The target is cell division protein SepF from Methanopyri.

Target sequence: MKKIFGEGENSKGPMLEDFLEEEEEERTQHPKVTIIVSRVQEPSDLEELMNELYQGNVLILDVKPLLDRDGHEDIIQELKRTAVSLGGFVGVIKDTVLLVTSDSVDIERRG

Starting minibinder sequence: SAEALVAKYRRKLLTLVRDHPLSGSKEAAEAMAKLGEDEFLEAAEAFRKKVTLPLSKMAFDYLIRKYKKAVKKARQ

Backbone model:
Amino acid sequence: MKKIFGEGENSKGPMLEDFLEEEEEERTQHPKVTIIVSRVQEPSDLEELMNELYQGNVLILDVKPLLDRDGHEDIIQELKRTAVSLGGFVGVIKDTVLLVTSDSVDIERRG
Amino acid sequence: SAEALVAKYRRKLLTLVRDHPLSGSKEAAEAMAKLGEDEFLEAAEAFRKKVTLPLSKMAFDYLIRKYKKAVKKARQ
């Protein structure tokens, strides 16, 4: 089937790449943020969770199991530096539970 | 726009370098802030080679990839 480029540009249905671009644009304009709630058993768990942070998702992490390991302070500081470089935040919600964000959300403290 | 993305990832890389726990990282970030796009990328890749901390390695690899893609798109 031949297409006339000038006349046909509006007559075609969405192409696969057009659909993918529309999905990204919709996500940027009306972002859905997934909150990932996880317990961190070991440092490698954080590596897997970082991909969620890069996508603009929010982490709620119980790091209690990690605190029993040597070097946990260094890895938590590394997590904080990484989040800050993304324009985000790391803070303690309660006890050993951390909130970790990128620049996809704003955090307001009240009270 | 592609130019805005270049600026965005450039700033994030600078923050990551500046805050990295190696001697001279703040000075490296200051020097990198004055570089053009190609020299900035070379400096970021050179700094990355010194990075051993696992989450930092991932962050550098991610941001370098994004910066490189943004520069390429801006030059089209």
């Amino acid at each position: 089937m031949k297409k006339i480029f000038g006349e046909g540009e509006n007559s075609k249905g969405p192409m696969l790449e057009d659909f993918l671009e529309e999905e990204e644009e919709e996500r940027t304009q009306h972002p859905k943020v997934t909150i990932i709630v996880s317990r961190v058993q070991e440092p490698s768990d954080l590596e897997e969770l970082m991909n969620e942070l890069y996508q603009g998702n929010v982490l709620i992490l119980d790091v209690k199991p990690l605190l029993d390991r040597d070097g946990h302070e260094d890895i938590i500081q590394e997590l904080k530096r990484t989040a800050v470089s993304l324009g985000g935040f790391v803070g303690v919600i309660k006890d050993t539970v951390l909130l970790v964000t990128s620049d996809s959300v704003d955090i307001e403290r009240r009270g | 726009s592609a130019e805005a993305l270049v600026a965005k990832y450039r700033r994030k890389l600078l923050t990551l370098v500046r805050d990295h726990p190696l001697s001279g990282s703040k000075e490296a970030a200051e020097a990198m802030a004055k570089l053009g796009e190609d020299e900035f990328l070379e400096a970021a890749e050179a700094f990355r080679k010194k990075v051993t901390l696992p989450l930092s390695k991932m962050a550098f690899d991610y941001l370098i990839r994004k910066y490189k893609k943004a520069v390429k798109k801006a030059r089209q």

Nothing here is measured at the bench: all structures and effects on binding are computed predictions.

## Round 1: L16W

In the binder's first helix, Leu16 rests against SepF's Ser85. The predicted consequence of L16W is much weaker binding. The variant cannot be placed reliably on the target, perhaps because tryptophan's double ring needs more room than this spot offers. The starting design remains the current lead.

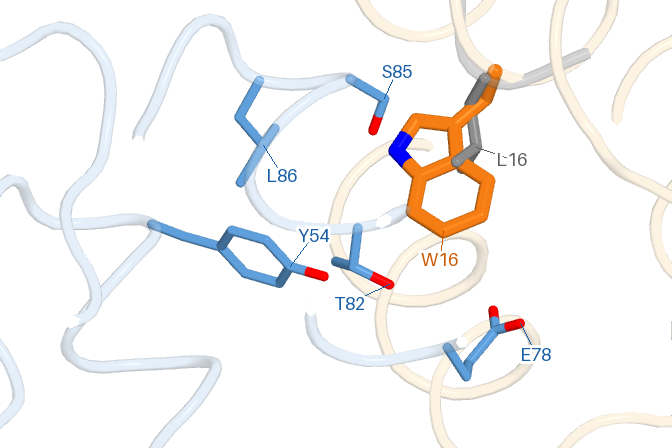
L16W near SepF's Thr82, Ser85 and Leu86, with the old binder laid onto the new pose, the old side chain gray, the new one orange and target residues blue. Only one of the repeated predictions is pictured each time, with dashes for its possible hydrogen bonds; the text counts only contacts that most of the models share.

## Round 2: A59E

Ala59, in the binder's fourth helix, forms a backbone hydrogen bond with SepF's Tyr54. The A59E variant's predicted affinity for the target falls sharply. No dependable arrangement of the complex emerges. A long, charged side chain is probably hard to accommodate where the helix runs so close to the target. Ala59 stays.

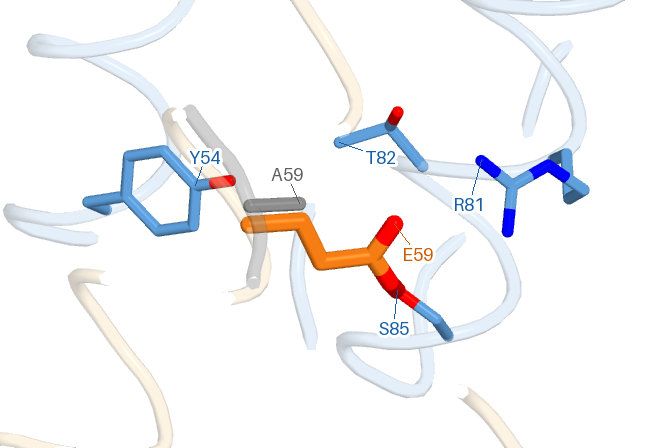
A59E with SepF's Tyr54, Arg81, Thr82 and Ser85.

## Round 3: L55K

The binder's Leu55, also in helix 4, nestles among SepF's Leu46, Glu47, Glu78 and Leu79, and its backbone hydrogen-bonds to Glu78. When L55K is modelled, the binder greatly underperforms the current lead. Its new contacts are uncertain. Despite the nearby glutamates, lysine probably pays heavily for bringing a charge among the target's leucines.

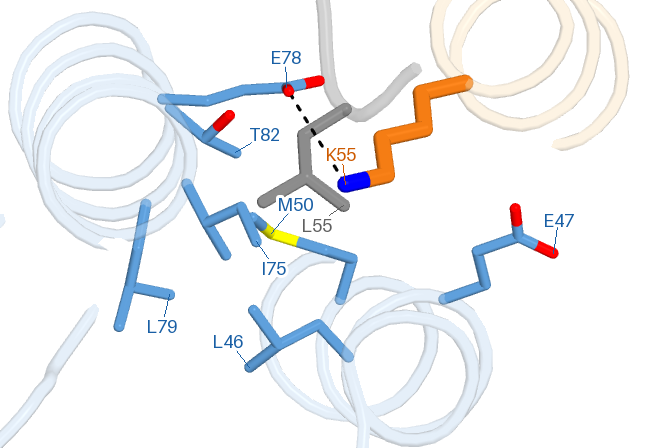
L55K among SepF's Leu46, Glu47, Met50, Ile75, Glu78 and Leu79.

## Round 4: L55V

The same leucine, seated between those target leucines and glutamates, now becomes valine. With L55V, predicted binding weakens greatly, and again no trustworthy structure results. Hydrophobicity alone seems insufficient: valine is shorter, so it may not reach into the site, and it is less suited to a helix. Leu55 stays.

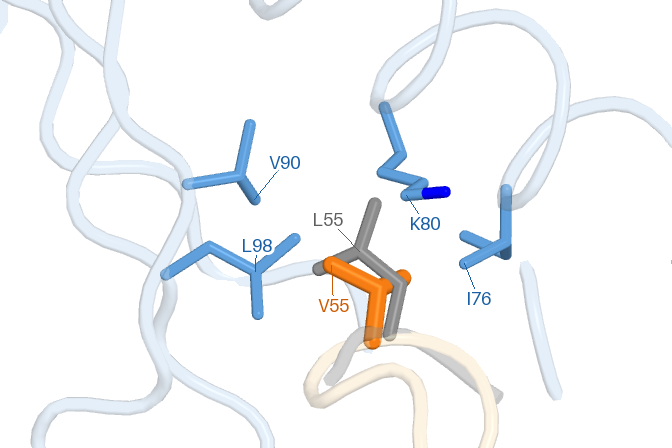
L55V with SepF's Ile76, Lys80, Val90 and Leu98, the old binder overlaid on the new pose.

## Round 5: L63Q

Further along binder helix 4, Leu63 only grazes SepF's Ser85 and Leu86. The computed outcome of L63Q is a strongly destabilized complex, with no well-defined geometry. Such light contacts do not explain so large a loss, though leucine may support the binder's own fold. The edit is dropped.

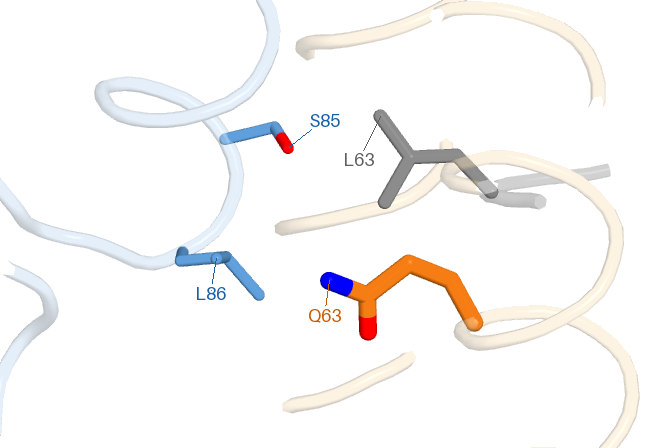
L63Q beside SepF's Ser85 and Leu86.

## Round 6: Y62N

Tyr62 in binder helix 4 lies against SepF's Tyr54. As a consequence of Y62N, binding is predicted to weaken. Asn62 still meets Tyr54, but a small amide presumably covers less of it than an aromatic ring does. The current lead keeps its tyrosine.

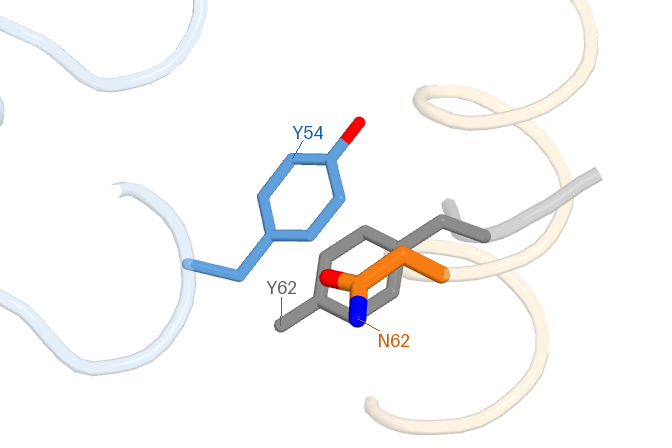
Y62N next to SepF's Tyr54.

## Round 7: K12I

Lys12, in binder helix 1, leans on SepF's Leu86 and forms a salt bridge with Asp103 in a target loop. The K12I variant's computed affinity drops steeply. Where it would sit is unclear. Isoleucine offers no polar group and branches close to the backbone, either of which may suit this spot poorly. It is not kept.

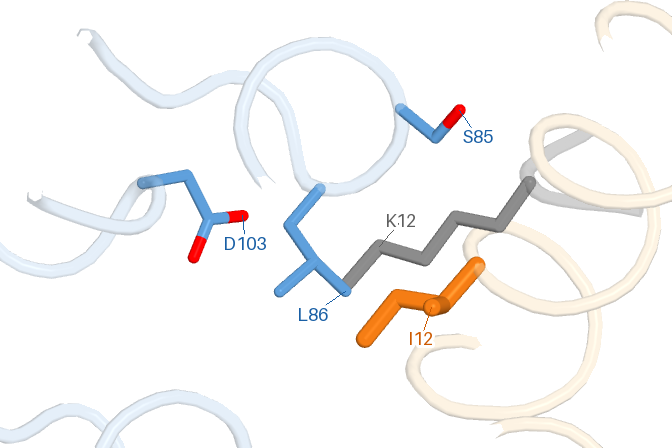
K12I with SepF's Ser85, Leu86 and Asp103.

## Round 8: P21D

Pro21 sits in a binder loop and contacts SepF's Arg81. Assessed with P21D, the binder is predicted to underperform the current lead. Aspartate could in principle pair with arginine, but the structure is too uncertain to show such a bridge. Proline's rigidity may help hold the loop in shape.

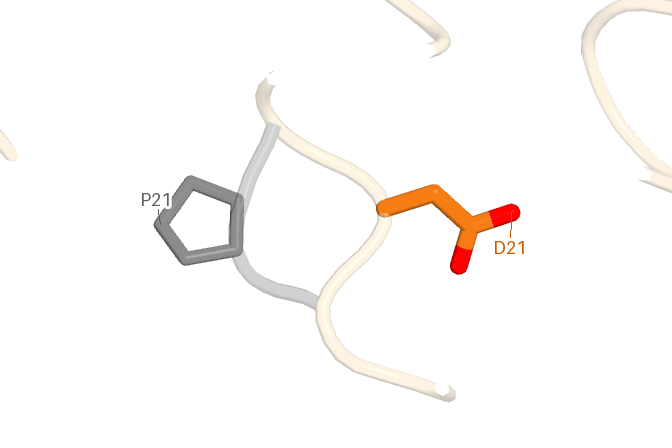
P21D with the old binder overlaid on the new pose and no target residue near enough to draw.

## Round 9: L53H

Leu53, in the loop before binder helix 4, presses against SepF's Glu78. With L53H, modelled binding becomes far weaker, and the binder's position is unresolved. Leucine probably covers the nonpolar stem of the glutamate better than a polar, rigid ring can. The starting design is still the current lead.

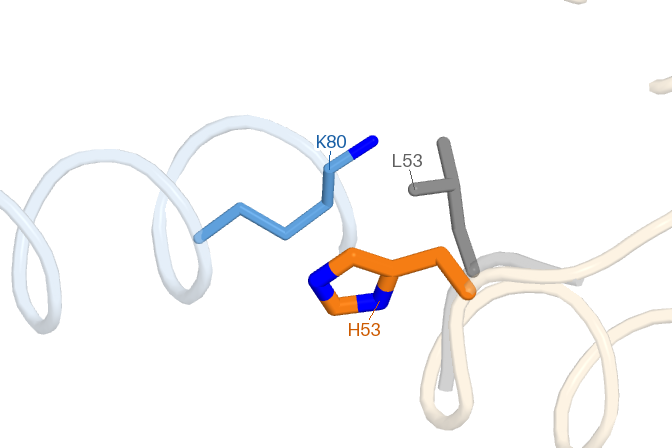
L53H with SepF's Lys80, the old binder overlaid on the new pose.

## Round 10: K12N

The binder's Lys12, which touches SepF's Leu86 and pairs with its Asp103, now becomes asparagine. The predicted outcome of K12N is a much more stable complex. Asn12 settles against the target's Ser85, and the binder's Asp19 gains a contact with the target's Arg81.

This salt bridge therefore looks dispensable, and its loss alone cannot account for K12I. A compact polar residue may let helix 1 sit more favorably. The K12N variant becomes the current lead.

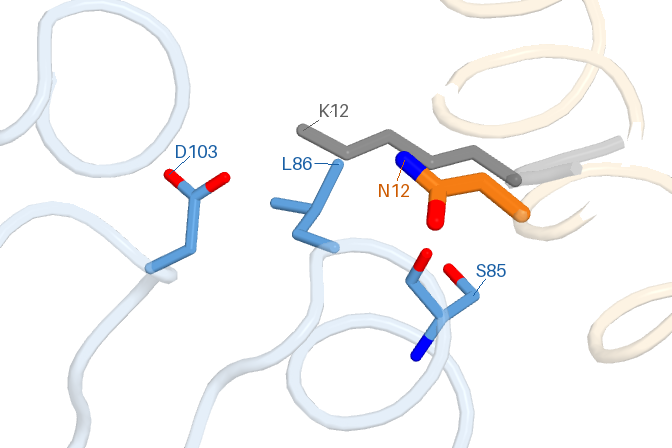
K12N with SepF's Ser85, Leu86 and Asp103.

## Round 11: K8N

In the current lead, Lys8 of helix 1 forms a salt bridge with SepF's Asp103. The expected consequence of K8N is weakened binding. Asn8 makes no lasting contact with the target, probably because it lacks both the reach and the charge. Lys8 stays: the same substitution can have opposite effects one helical turn apart.

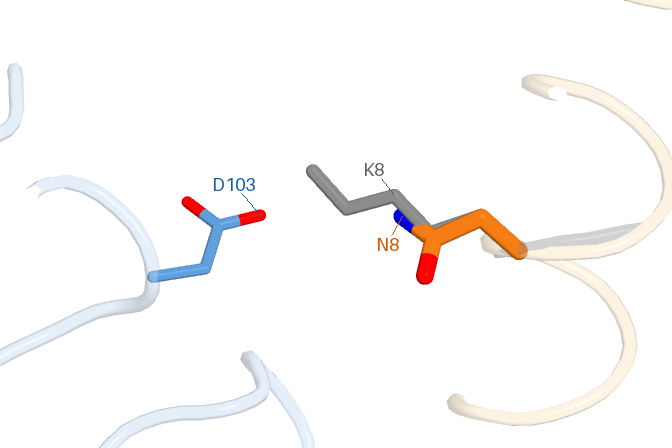
K8N with SepF's Asp103, the old binder overlaid on the new pose.

## Round 12: L63Y

The binder's Leu63, in faint contact with SepF's Ser85 and Leu86, is exchanged for tyrosine. The L63Y variant's predicted affinity decreases greatly.

Tyr63 lies against both target residues and hydrogen-bonds to Ser85, while the binder's Leu55 picks up SepF's Ile75. However, the binder loses Asn12's contact with Ser85, Tyr62's with Leu86, and a hydrogen bond from Ser56 to SepF's Glu78. The larger ring may make its own contacts by shifting its neighbors out of place. Leu63 is retained.

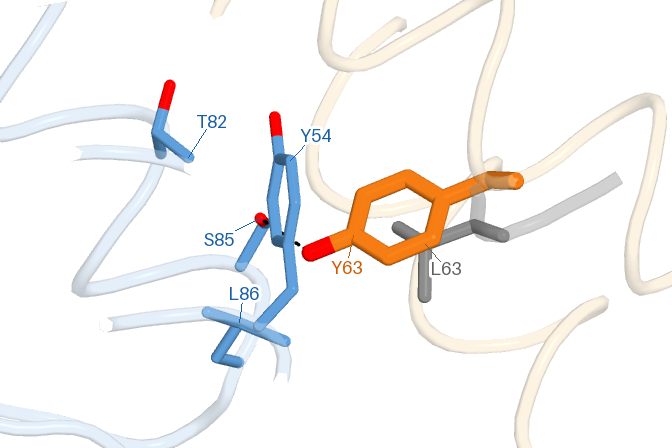
L63Y with SepF's Tyr54, Thr82, Ser85 and Leu86.

## Round 13: L16A

Leu16 in binder helix 1 still rests on SepF's Ser85. When L16A is modelled, the binder outperforms the current lead. Ala16 only brushes Ser85, so added contact does not explain the gain. Taken with L16W, the result suggests a tight space that favors a small, helix-friendly residue. L16A joins K12N in the current lead.

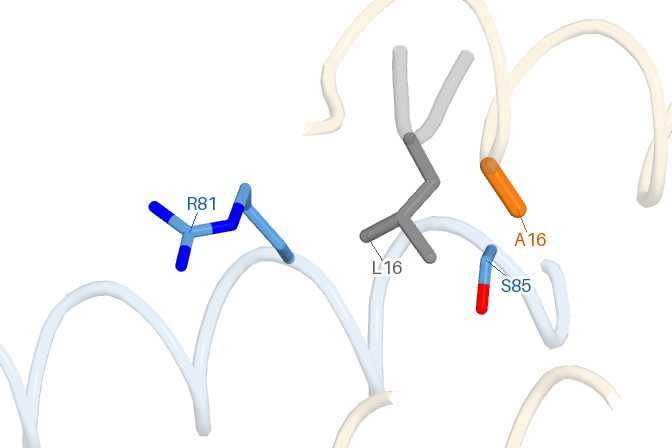
L16A beside SepF's Arg81 and Ser85.

## Round 14: D19G

Asp19, late in binder helix 1, lies against SepF's Arg81. With D19G, predicted binding holds roughly steady. Gly19 hardly reaches Arg81. The binder's Thr15 gains contact with SepF's Ser85, while Asn12 loses a hydrogen bond to that serine's backbone. These changes may offset one another, and the edit is not carried forward.

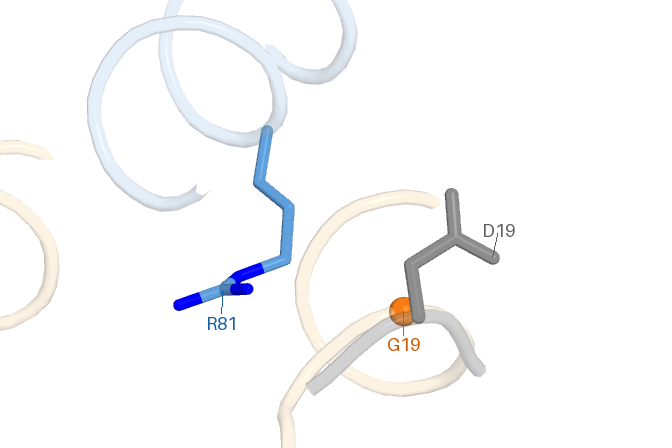
D19G next to SepF's Arg81.

## Round 15: K66R

Lys66 in binder helix 4 makes only marginal contact with SepF's Glu24. In the computed outcome, K66R leaves the stability of the complex about unchanged. Arg66 does form a salt bridge with Glu24, but ion pairs at an interface's edge compete with water, which may be why it adds so little. The current lead keeps Lys66.

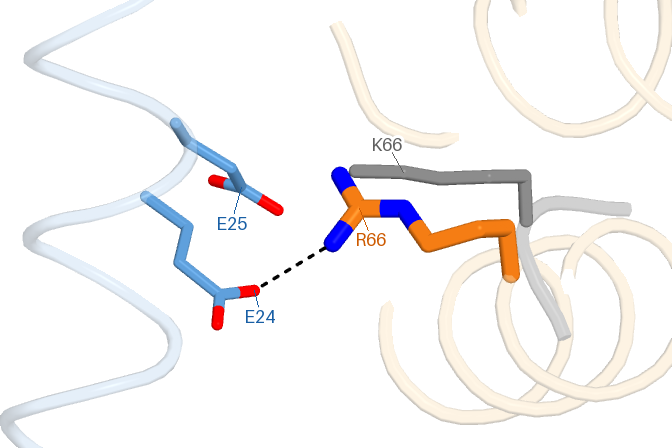
K66R with SepF's Glu24 and Glu25.

## Round 16: A59T

The binder's Ala59, with its backbone hydrogen bond to SepF's Tyr54, becomes threonine. The predicted consequence of A59T is strengthened binding.

Thr59 keeps the backbone bond, and it both touches and hydrogen-bonds to the target's Tyr54 and Thr82. Elsewhere on the binder, Met58 gains a backbone hydrogen bond to Tyr54 and Thr15 meets SepF's Ser85. In exchange, Asn12 loses its bond to the Ser85 backbone and Leu55 its contact with SepF's Leu79. Threonine's methyl and hydroxyl probably suit this partly polar niche without glutamate's length or charge. The edit is kept.

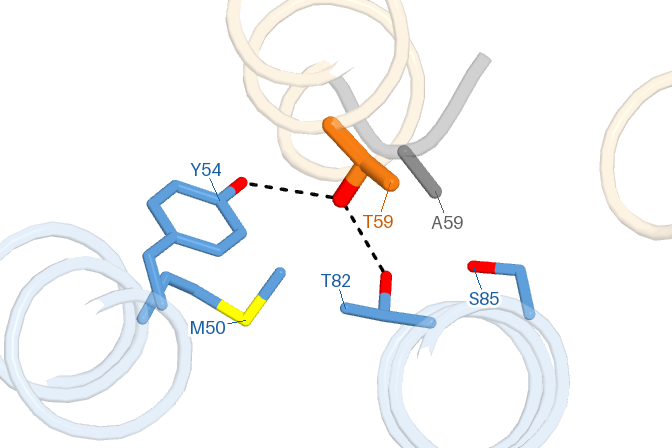
A59T among SepF's Met50, Tyr54, Thr82 and Ser85.

## What SepF wants from a binder

The best design overall carries K12N, L16A and A59T. Its modelled interface is well defined, and it is predicted to bind far better than the starting design.

Final sequence: SAEALVAKYRRNLLTAVRDHPLSGSKEAAEAMAKLGEDEFLEAAEAFRKKVTLPLSKMTFDYLIRKYKKAVKKARQ

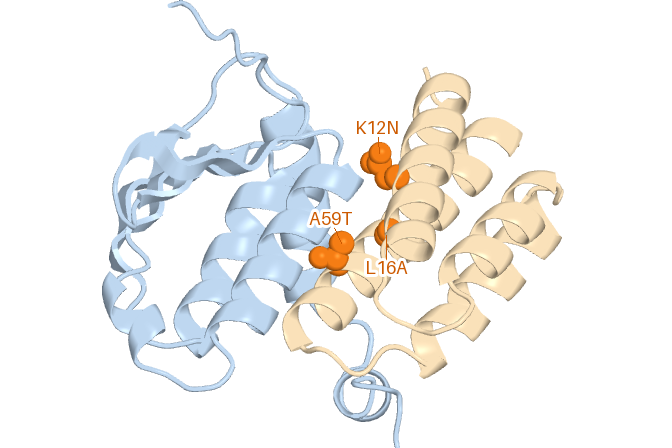
The whole final complex, with SepF pale blue, the binder pale orange and the side chains changed by K12N, L16A and A59T as orange spheres.

Around binder helix 4, the predictions favor leucine at 55, set among SepF's Leu46, Glu47, Met50, Ile75 and Glu78, and another leucine at 53 against Glu78. The target's Tyr54 is met by the binder's Met58, a small hydroxyl-bearing residue at 59 and an aromatic ring at 62. Leucine is preferred at 63 despite its slight contact.

Along binder helix 1, they favor lysine at 8 to pair with SepF's Asp103, and a compact polar residue at 12 and a small one at 16 near its Ser85. The binder's Thr15 covers the target's Val84 and Ser85, and proline is preferred at 21 against its Arg81.

The predictions argue against lysine or valine at 55, histidine at 53, acidic residues at 21 or 59, isoleucine at 12, asparagine at 8 or 62, glutamine at 63, and bulky rings at 16 or 63. They favor side chains that fit the available space, since an extra hydrogen bond or salt bridge does not by itself improve the modelled complex.